An aspartate on a helix, with a second aspartate right beside it, marks this site on the target, a DUF892 family protein from Pseudomonadota. The starting binder, a 113-residue nanobody, meets this acidic pair with arginines from its CDR2 loop.

Target sequence: MEMTMQLSRTVKGQEEIFNLGHTLRPKYRQLLFCIGNGISFGELCSKHPKCVEIESMVNELLQTGFIQSLRNMTSAEPDTSAASAPATAAIAAPAQVAGSLDDAQAYAMEFIATLVGTKSPAYKQMSAVQDIAGFKALLPMCRKVIAAVASPHQAAEMETGALQRLGA

Starting nanobody: QVQLQESGGGLVQPGGSLRLSCAASGTPSLGFIVGWYRQAPGKERELVASIRRRGRAYYAESVEGRFTISRDNVKNTLYLQMNSLKPEDTAMYYCRDYVDDSWGQGTQVTVSS

Computed backbone of the complex, before any changes:
């Protein structure tokens, strides 16, 4: 597998992470989480001591449809497929907008659960959020905790993805 | 500590319906994510359905279209409406609050002719 190959979660992969019907074994779920919205295979390998094992797991996730290679799709605009029918403005698809707070909250909770832990005060506080104002007020603390325990990059990824789901 | 109490199980004929309830106490609110699991004799506990605070739900393939999960955030109660019941649905049904990782004691559902 080429080190420059770009990897990203598919819709199926996003549902596996943020849908409670988790079907993957924990280490595959962890890898699927780390791949996120885009990472090179080389970068993914640098984060793991056993690159050969990671290659095998990545190939399996590709074949089962949880991730996709963006090597030929690093350019966002030539999206293939039904996404090309984005002219349909499926973007206006109510699901992305209608699920704003719930989707943002679930997204943030998954980052905190995976990177910090479900016993952490950040997880408990985020799970208790009731409205958008409370979510936005808590988000900076969750960002700081993730940056300290995991990395500033993962903290930014959480914040950006959560705010995108709010439709702010 | 969240405490969960299931009710509404019983004996029913194939094709029948039951409605399970799960009442939460020891908390001002049910967790962000709550769900129903079931365990048949000699089998592992499996997810049946789960639901987020604002209503987004997930269903196992074996029950999709027949079961409906819902929650009342005012009453802190989780529900499972089970229609078109089959003998394969016979199991002990458990309520779970994912945030506190709390489980109820279970309620028995038996579907037999």
């Amino acid at each position: 597998m080429e080190m420059t190959m770009q990897l990203s979660r598919t819709v199926k992969g996003q549902e596996e992470i943020f849908n409670l019907g988790h079907t993957l074994r924990p280490k595959y779920r962890q890898l699927l989480f780390c791949i996120g919205n885009g990472i090179s295979f080389g970068e993914l390998c640098s984060k793991h001591p056993k690159c050969v094992e990671i290659e095998s797991m990545v190939n399996e996730l590709l074949q089962t449809g949880f991730i996709q290679s963006l090597r030929n799709m690093t350019s966002a605009e030539p999206d293939t497929s039904a996404a090309s029918a984005p002219a349909t403005a499926a973007i206006a698809a109510p699901a992305q907008v209608a699920g704003s707070l719930d989707d943002a909250q679930a997204y943030a909770m998954e980052f905190i659960a995976t990177l910090v832990g479900t016993k952490s005060p950040a997880y408990k506080q985020m799970s208790a959020v009731q409205d958008i104002a409370g979510f936005k007020a808590l988000l900076p603390m969750c960002r700081k905790v993730i940056a300290a325990v995991a990395s500033p990059h993962q903290a930014a990824e959480m914040e950006t993805g959560a705010l995108q789901r709010l439709g702010a | 500590q969240v405490q969960l109490q299931e009710s509404g199980g019983g004996l029913v004929q194939p094709g029948g319906s039951l409605r399970l309830s799960c009442a939460a106490s020891g908390t001002p609110s049910l967790g962000f994510i709550v769900g129903w699991y079931r365990q048949a004799p000699g089998k592992e506990r499996e997810l049946v359905a789960s639901i987020r605070r604002r209503g987004r739900a997930y269903y196992a393939e074996s029950v999709e279209g027949r079961f409906t999960i819902s929650r009342d955030n005012v009453k802190n109660t989780l529900y499972l409406q089970m229609n078109s019941l089959k003998p394969e649905d016979t199991a002990m049904y458990y309520c779970r609050d994912y945030v506190d990782d709390s489980w109820g004691q279970g309620t028995q559902v038996t579907v037999s002719s």

All structures and binding outcomes here are computed, and none has been checked by experiment. Residues are numbered sequentially along each chain, not by an antibody scheme. Each trial mutates the baseline, the best design so far, and its mutations are kept only if they improve on it.

## Trial 1

If you try R52Y/R54Y/Y58N, what do you expect for binding?

Prediction: A large decline. In the baseline, binder Arg52 and Arg54 form salt bridges with target Asp103 and Asp102 respectively, while binder Tyr58 rests on target Asn19 and Gly21. The variant cannot be placed reliably, possibly because it removes two positive charges facing the acidic pair.

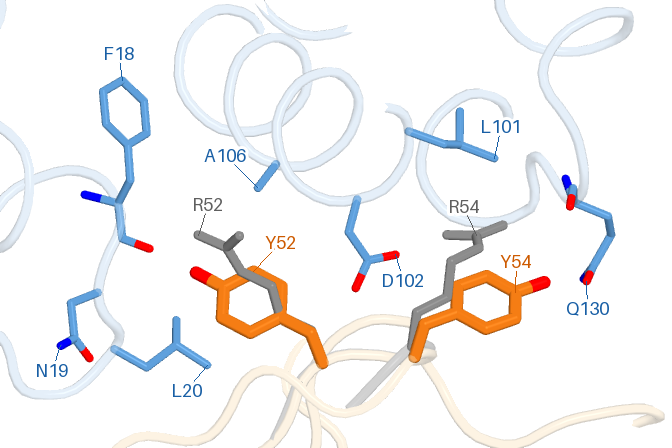
R54Y and R52Y overlaid on the baseline pose near target Phe18 and Asp102, with old side chains gray, new ones orange and target residues blue. In every panel, a dashed line is a polar contact in that particular model; the description keeps to bonds found in a majority of the models.

## Trial 2

Is I33Y/Y58S predicted to outperform the baseline?

Prediction: No, they perform alike. Binder Tyr33 reaches target Met109, where isoleucine has no lasting contact, but binder Ser58 gives up target Asn19 and Gly21. The gain and loss may cancel.

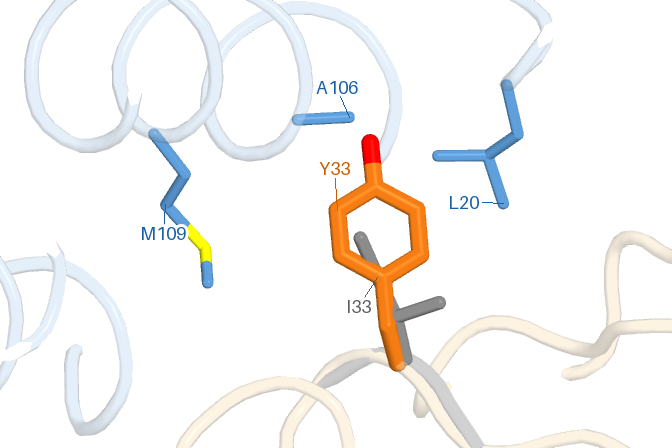
I33Y with target Leu20, Ala106 and Met109.

## Trial 3

Would you expect S29G/F32E/R54I to be affinity-enhancing, affinity-reducing or neutral?

Prediction: Strongly affinity-reducing. Binder Phe32 normally lies against target Asp102, Gln105, Ala106 and Met109, a partly greasy, partly acidic patch that probably suits glutamate poorly. The binder's Arg54 salt bridge is also removed, while its Ser29 has no stable contact to lose. No dependable pose emerges.

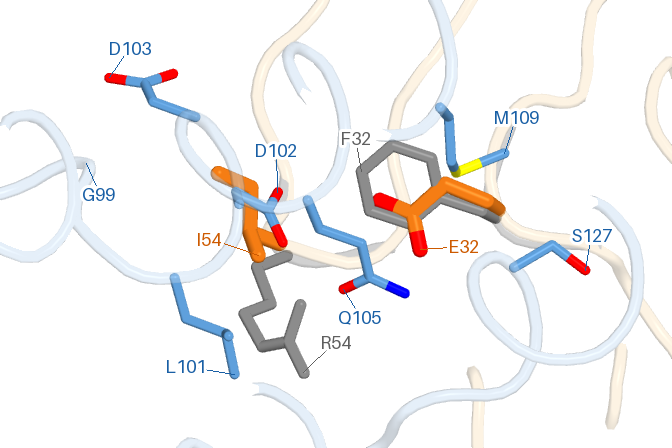
R54I and F32E overlaid on the baseline pose near target Asp102, Gln105 and Met109.

## Trial 4

Is F32Y modelled to bind more tightly than the baseline?

Prediction: No, less tightly. One added hydroxyl leaves the binder's placement uncertain. The snug site beside target Ala106 and Met109 may have no room or partner for a polar ring tip.

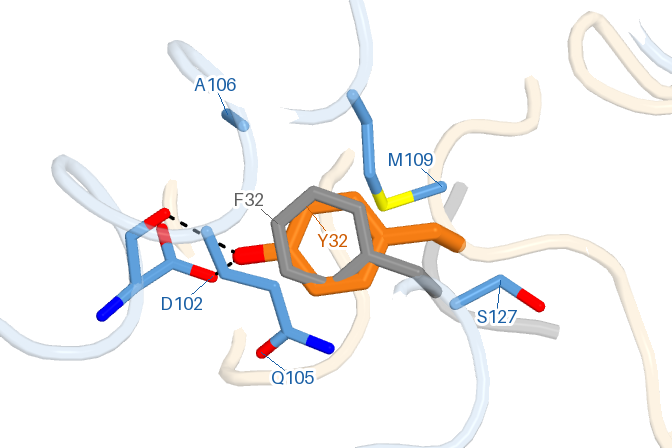
F32Y with target Gln105, Ala106 and Met109.

## Trial 5

What binding outcome do you anticipate from F32H/R54N?

Prediction: A steep decline. Histidine puts a smaller, more polar ring at binder position 32, and asparagine cannot keep the salt bridge to target Asp102. Without a trustworthy pose, the contacts cannot show which matters more.

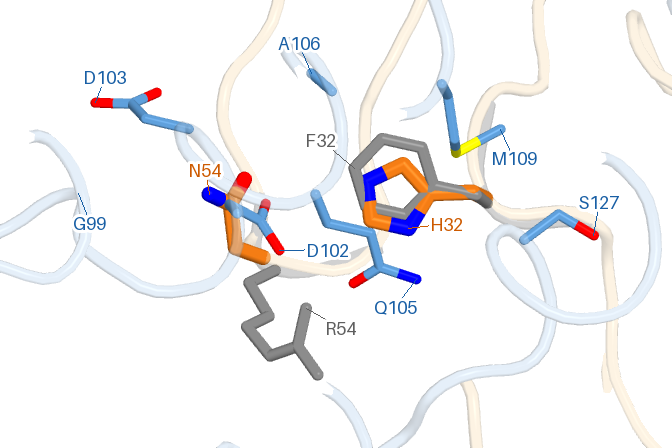
R54N and F32H overlaid on the baseline pose near target Asp102, Ala106 and Met109.

## Trial 6

Does V99Y outperform the baseline in computed binding?

Prediction: Yes, it outperforms. Binder Val99 touches target Ser127 and hydrogen-bonds through its backbone to target Lys124. Tyrosine instead lies against target Met109, Glu110, Ala113 and Tyr123 and hydrogen-bonds to Glu110, suggesting that a polar ring fills a surface valine cannot reach. The pose shifts, adding salt bridges from binder Glu44 to target Arg25 and from binder Arg52 to target Asp102. V99Y joins the baseline.

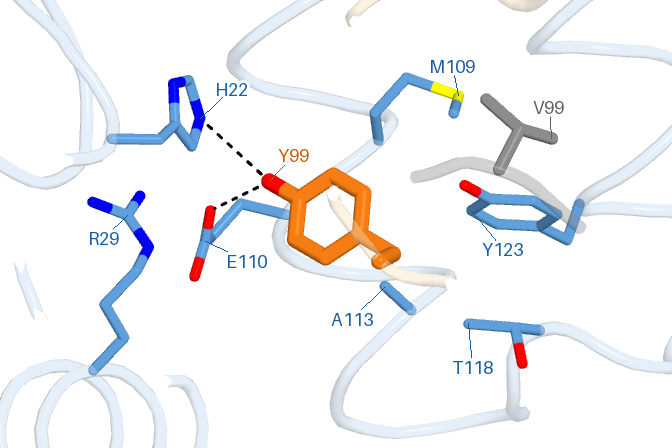
V99Y with target Met109, Glu110, Ala113 and Tyr123, the old binder overlaid on the new pose.

## Trial 7

Is Y58W/Y98K predicted to enhance affinity, reduce it or leave it unchanged?

Prediction: Affinity-enhancing. At binder position 58, the broader tryptophan covers target Leu20 as well as Gly21. Binder position 98 trades tyrosine's contacts with target His22, Leu24 and Arg29 for a lysine salt bridge to target Glu110. Either extra burial or charge pairing could outweigh the contacts lost here and elsewhere. Both mutations are kept.

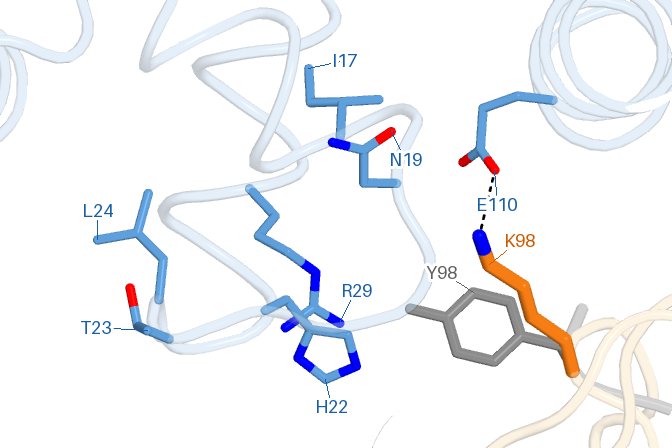
Y98K with target His22, Arg29 and Glu110.

## Trial 8

Should we expect R56L/K98N/Y99R to bind more tightly?

Prediction: No, far less tightly. The mutations remove salt bridges from binder Arg56 to target Asp103 and from binder Lys98 to target Glu110, along with the ring against target Ala113 and Tyr123. These combined losses may explain why no convincing complex forms.

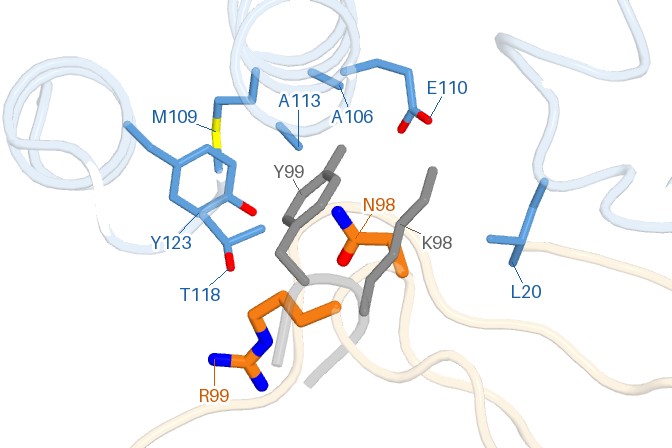
Y99R and K98N with target Glu110, Ala113 and Tyr123.

## Trial 9

If you try R54S/R56K/D97W, how do you expect binding to change?

Prediction: A large decline. Binder Ser54 holds target Asp102 with a hydrogen bond in place of a salt bridge. Binder Lys56 still pairs with target Asp103 but leaves target Leu20, which binder Trp97 only grazes. The pose shifts, and reduced packing along the target loop from Leu20 to His22 may be the main cost.

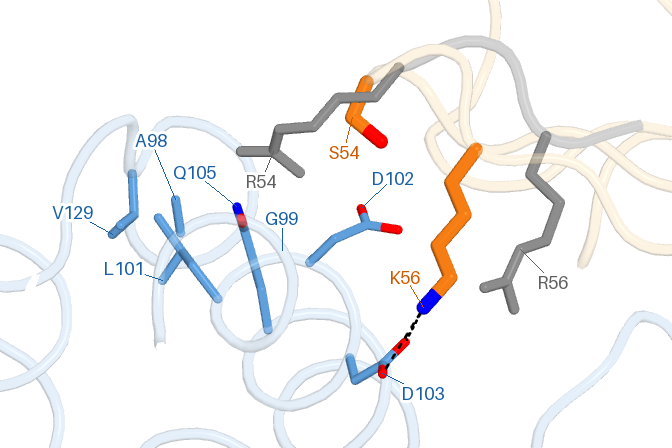
R54S and R56K with target Asp102, Asp103 and Gln105.

## Trial 10

Is I33Q/S50N/Y99H expected to outperform the baseline?

Prediction: Yes, it does. Binder Gln33 stays against target Leu20, and binder Asn50 adds a hydrogen bond to that leucine's backbone. Binder His99 hydrogen-bonds to both target Glu110 and Tyr123, where tyrosine bonds only to Glu110. Its two ring nitrogens plausibly suit these partners, though no single mutation can take the credit. All three carry forward.

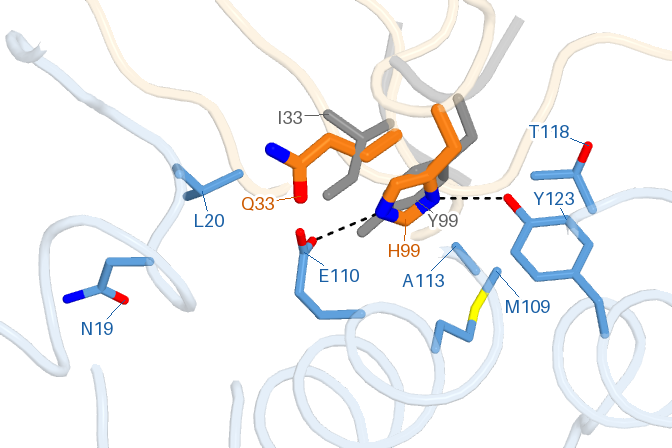
Y99H and I33Q with target Leu20, Glu110 and Tyr123.

## Trial 11

How would you classify the modelled effect of S29G/K98Y/H99V on affinity?

Prediction: Affinity-reducing. Binder position 98 loses its salt bridge to target Glu110 and its hydrogen bond to the backbone of target Ile17. Binder Val99 retreats to target Ser127, so neither position engages Glu110, a likely cost. Binder position 29 still makes no lasting contact.

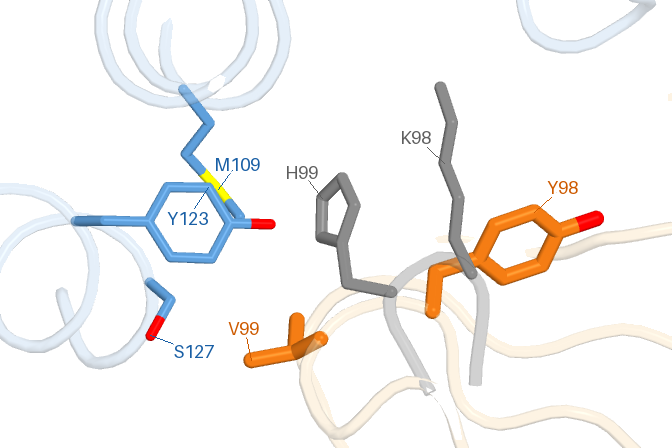
H99V and K98Y with target Met109, Tyr123 and Ser127, the old binder overlaid on the new pose.

## Trial 12

Is A57F predicted to bind more tightly than the baseline?

Prediction: No, much less tightly. Binder Ala57 only brushes target Leu20, yet the variant has no reliable pose. The contacts do not explain this.

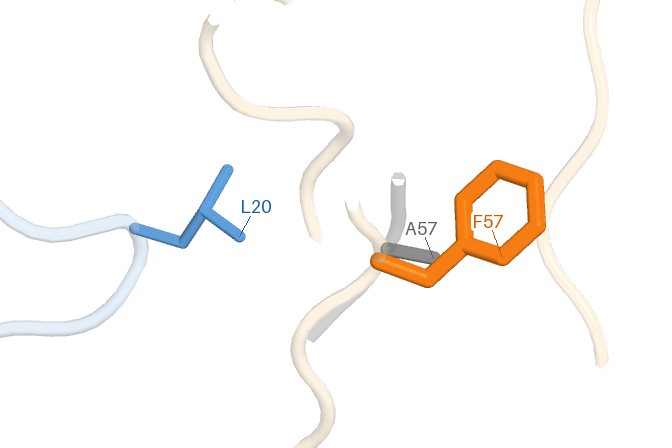
A57F overlaid on the baseline pose near target Leu20.

## Trial 13

What do you anticipate for binding with Q33M/R54K/W58F?

Prediction: A sharp decline. Binder Met33 and Phe58 leave target Leu20 for Asn19, and binder Arg52 and Arg56 lose Leu20 too. Binder Lys54 keeps the positive charge but not the salt bridge to target Asp102. Uncovering the hydrophobic leucine probably contributes.

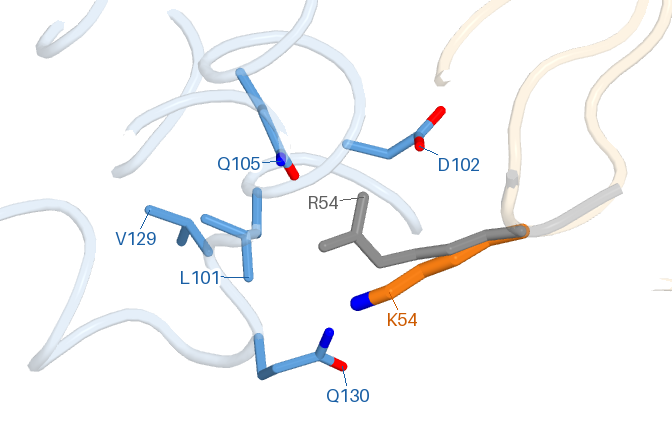
R54K with target Leu101, Asp102 and Gln130.

## Trial 14

Does R53G/R54M/R56K beat the baseline in modelled binding?

Prediction: No, it underperforms badly. In the baseline, these three binder arginines hold the target's Ser127 backbone, Asp102 and Asp103 respectively. The variant cannot be positioned with confidence, perhaps because CDR2 loses two charges and gains a flexible glycine.

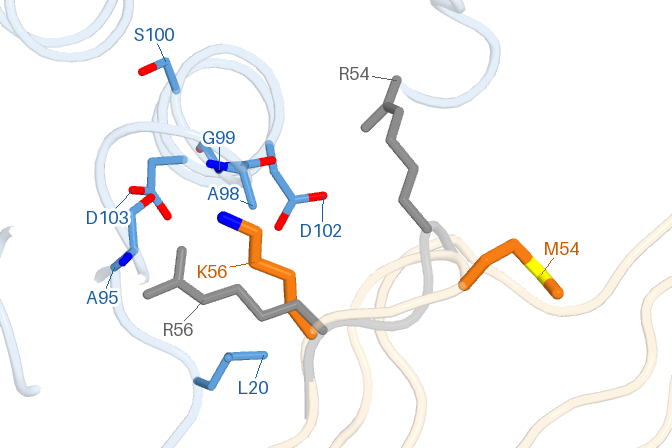
R54M and R56K overlaid on the baseline pose near target Leu20, Asp102 and Asp103.

## Trial 15

Would you expect F32V/R52I/R54M to raise affinity, lower it or be neutral?

Prediction: Strongly affinity-reducing. Binder Arg52 bridges both target aspartates and hydrogen-bonds to the backbone of target Phe18, which isoleucine's side chain cannot do. The binder also loses the Phe32 ring and the Arg54 charge. Any of these may contribute, and no credible pose remains.

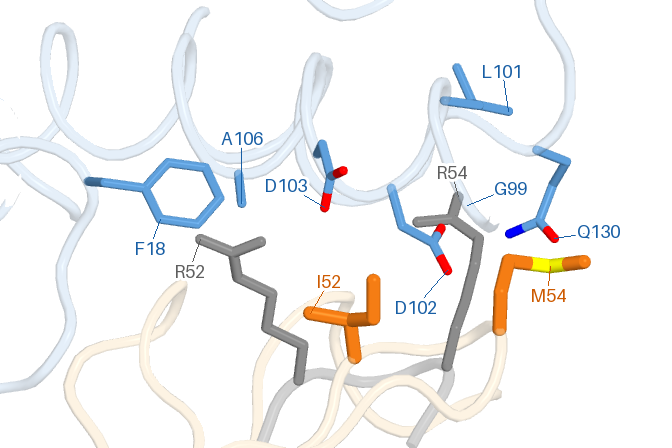
R52I and R54M with target Phe18, Asp102 and Asp103.

## Trial 16

Is N50S/W58Y/H99V computed to bind more tightly?

Prediction: No, far less tightly. Binder Ser50 drops the bond to the backbone of target Leu20, and binder Tyr58 merely skims the loop that tryptophan covers. Binder Val99 again leaves target Glu110 and Tyr123 for Ser127. Loosening two patches together may account for the size of the loss.

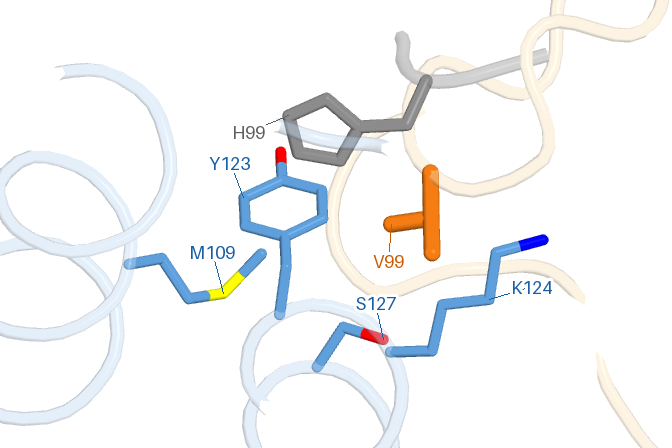
H99V with target Met109, Tyr123 and Ser127, the old binder overlaid on the new pose.

## Trial 17

If you try F32W/Q33D, what binding outcome do you expect?

Prediction: A large decline. Binder Trp32 keeps target Gln105 and Met109 but loses Ala106, and binder Asp33 leaves target Leu20. Hydrogen bonds to the target backbone at Phe18 and Leu20 also vanish. The ring may be too bulky, or the new charge unwelcome beside leucine.

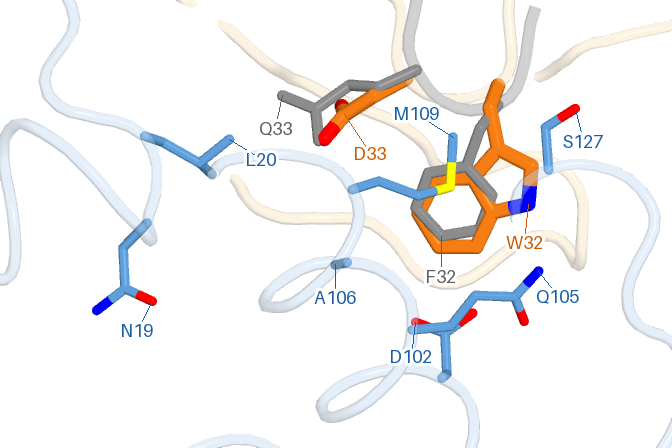
F32W and Q33D with target Leu20, Ala106 and Met109.

## Trial 18

Is N50S/R54N/A57F predicted to outperform the baseline?

Prediction: Yes, it outperforms. Binder Asn54 replaces arginine's wider contacts with a hydrogen bond to target Asp102, while binder Arg56 gains a salt bridge to that aspartate, perhaps compensating. Binder Ser50 keeps the bond to the backbone of target Leu20, and binder Gln33 adds another. Binder Phe57 hardly meets the target.

Each mutation appears earlier in a losing variant, A57F on its own, so their effects seem to depend on context in ways the contacts do not fully explain. All three are kept.

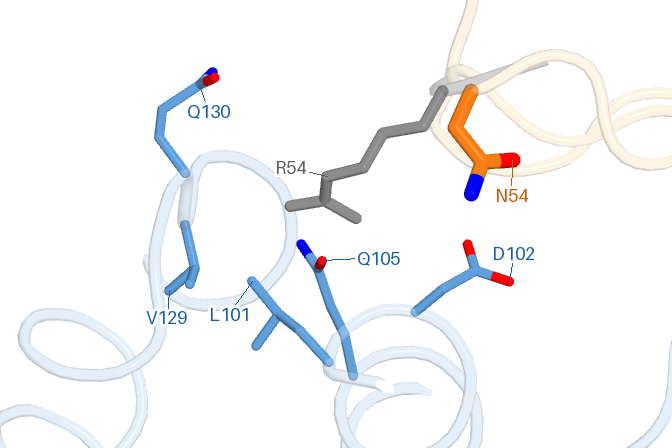
R54N with target Asp102, Gln105 and Val129.

## Which design comes out best?

The trial 18 variant does, with predicted binding far better than the start and a confidently modelled interface. It carries I33Q/R54N/A57F/Y58W/Y98K/V99H, with position 50 back to serine.

Final nanobody: QVQLQESGGGLVQPGGSLRLSCAASGTPSLGFQVGWYRQAPGKERELVASIRRNGRFWYAESVEGRFTISRDNVKNTLYLQMNSLKPEDTAMYYCRDKHDDSWGQGTQVTVSS

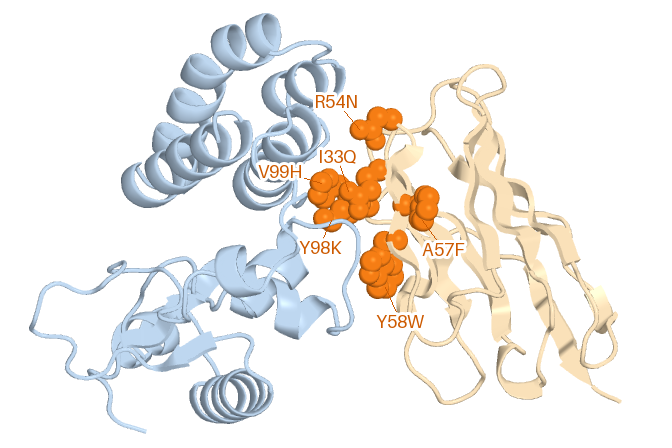
The final complex, with the target pale blue, the binder pale orange and side chains that differ from the start as orange spheres.

## What does this target want from a binder?

At target Asp102 and Asp103, the predictions favor arginines at binder positions 52 and 56, which pair with the acids while lying against target Leu20. Binder position 54 can be arginine or, in the final combination, asparagine.

Beside target Ala106 and Met109, they favor phenylalanine at binder position 32. Even tyrosine does worse, and every combination replacing it loses heavily.

Around target Glu110 and Tyr123, they favor a hydrogen-bonding ring at binder position 99, histidine or tyrosine, with lysine at 98. The target's Leu20 loop appears best served by broad cover from binder Trp58 and by polar side chains at binder positions 33 and 50 that bond to its backbone. Binder framework residues Glu44 and Leu47 add contacts with target Arg25 and His22 respectively.

The predictions disfavor stripping several positive charges from CDR2, returning position 99 to valine and uncovering target Leu20. Most of these preferences come from combined mutations, so they are less certain for any residue alone.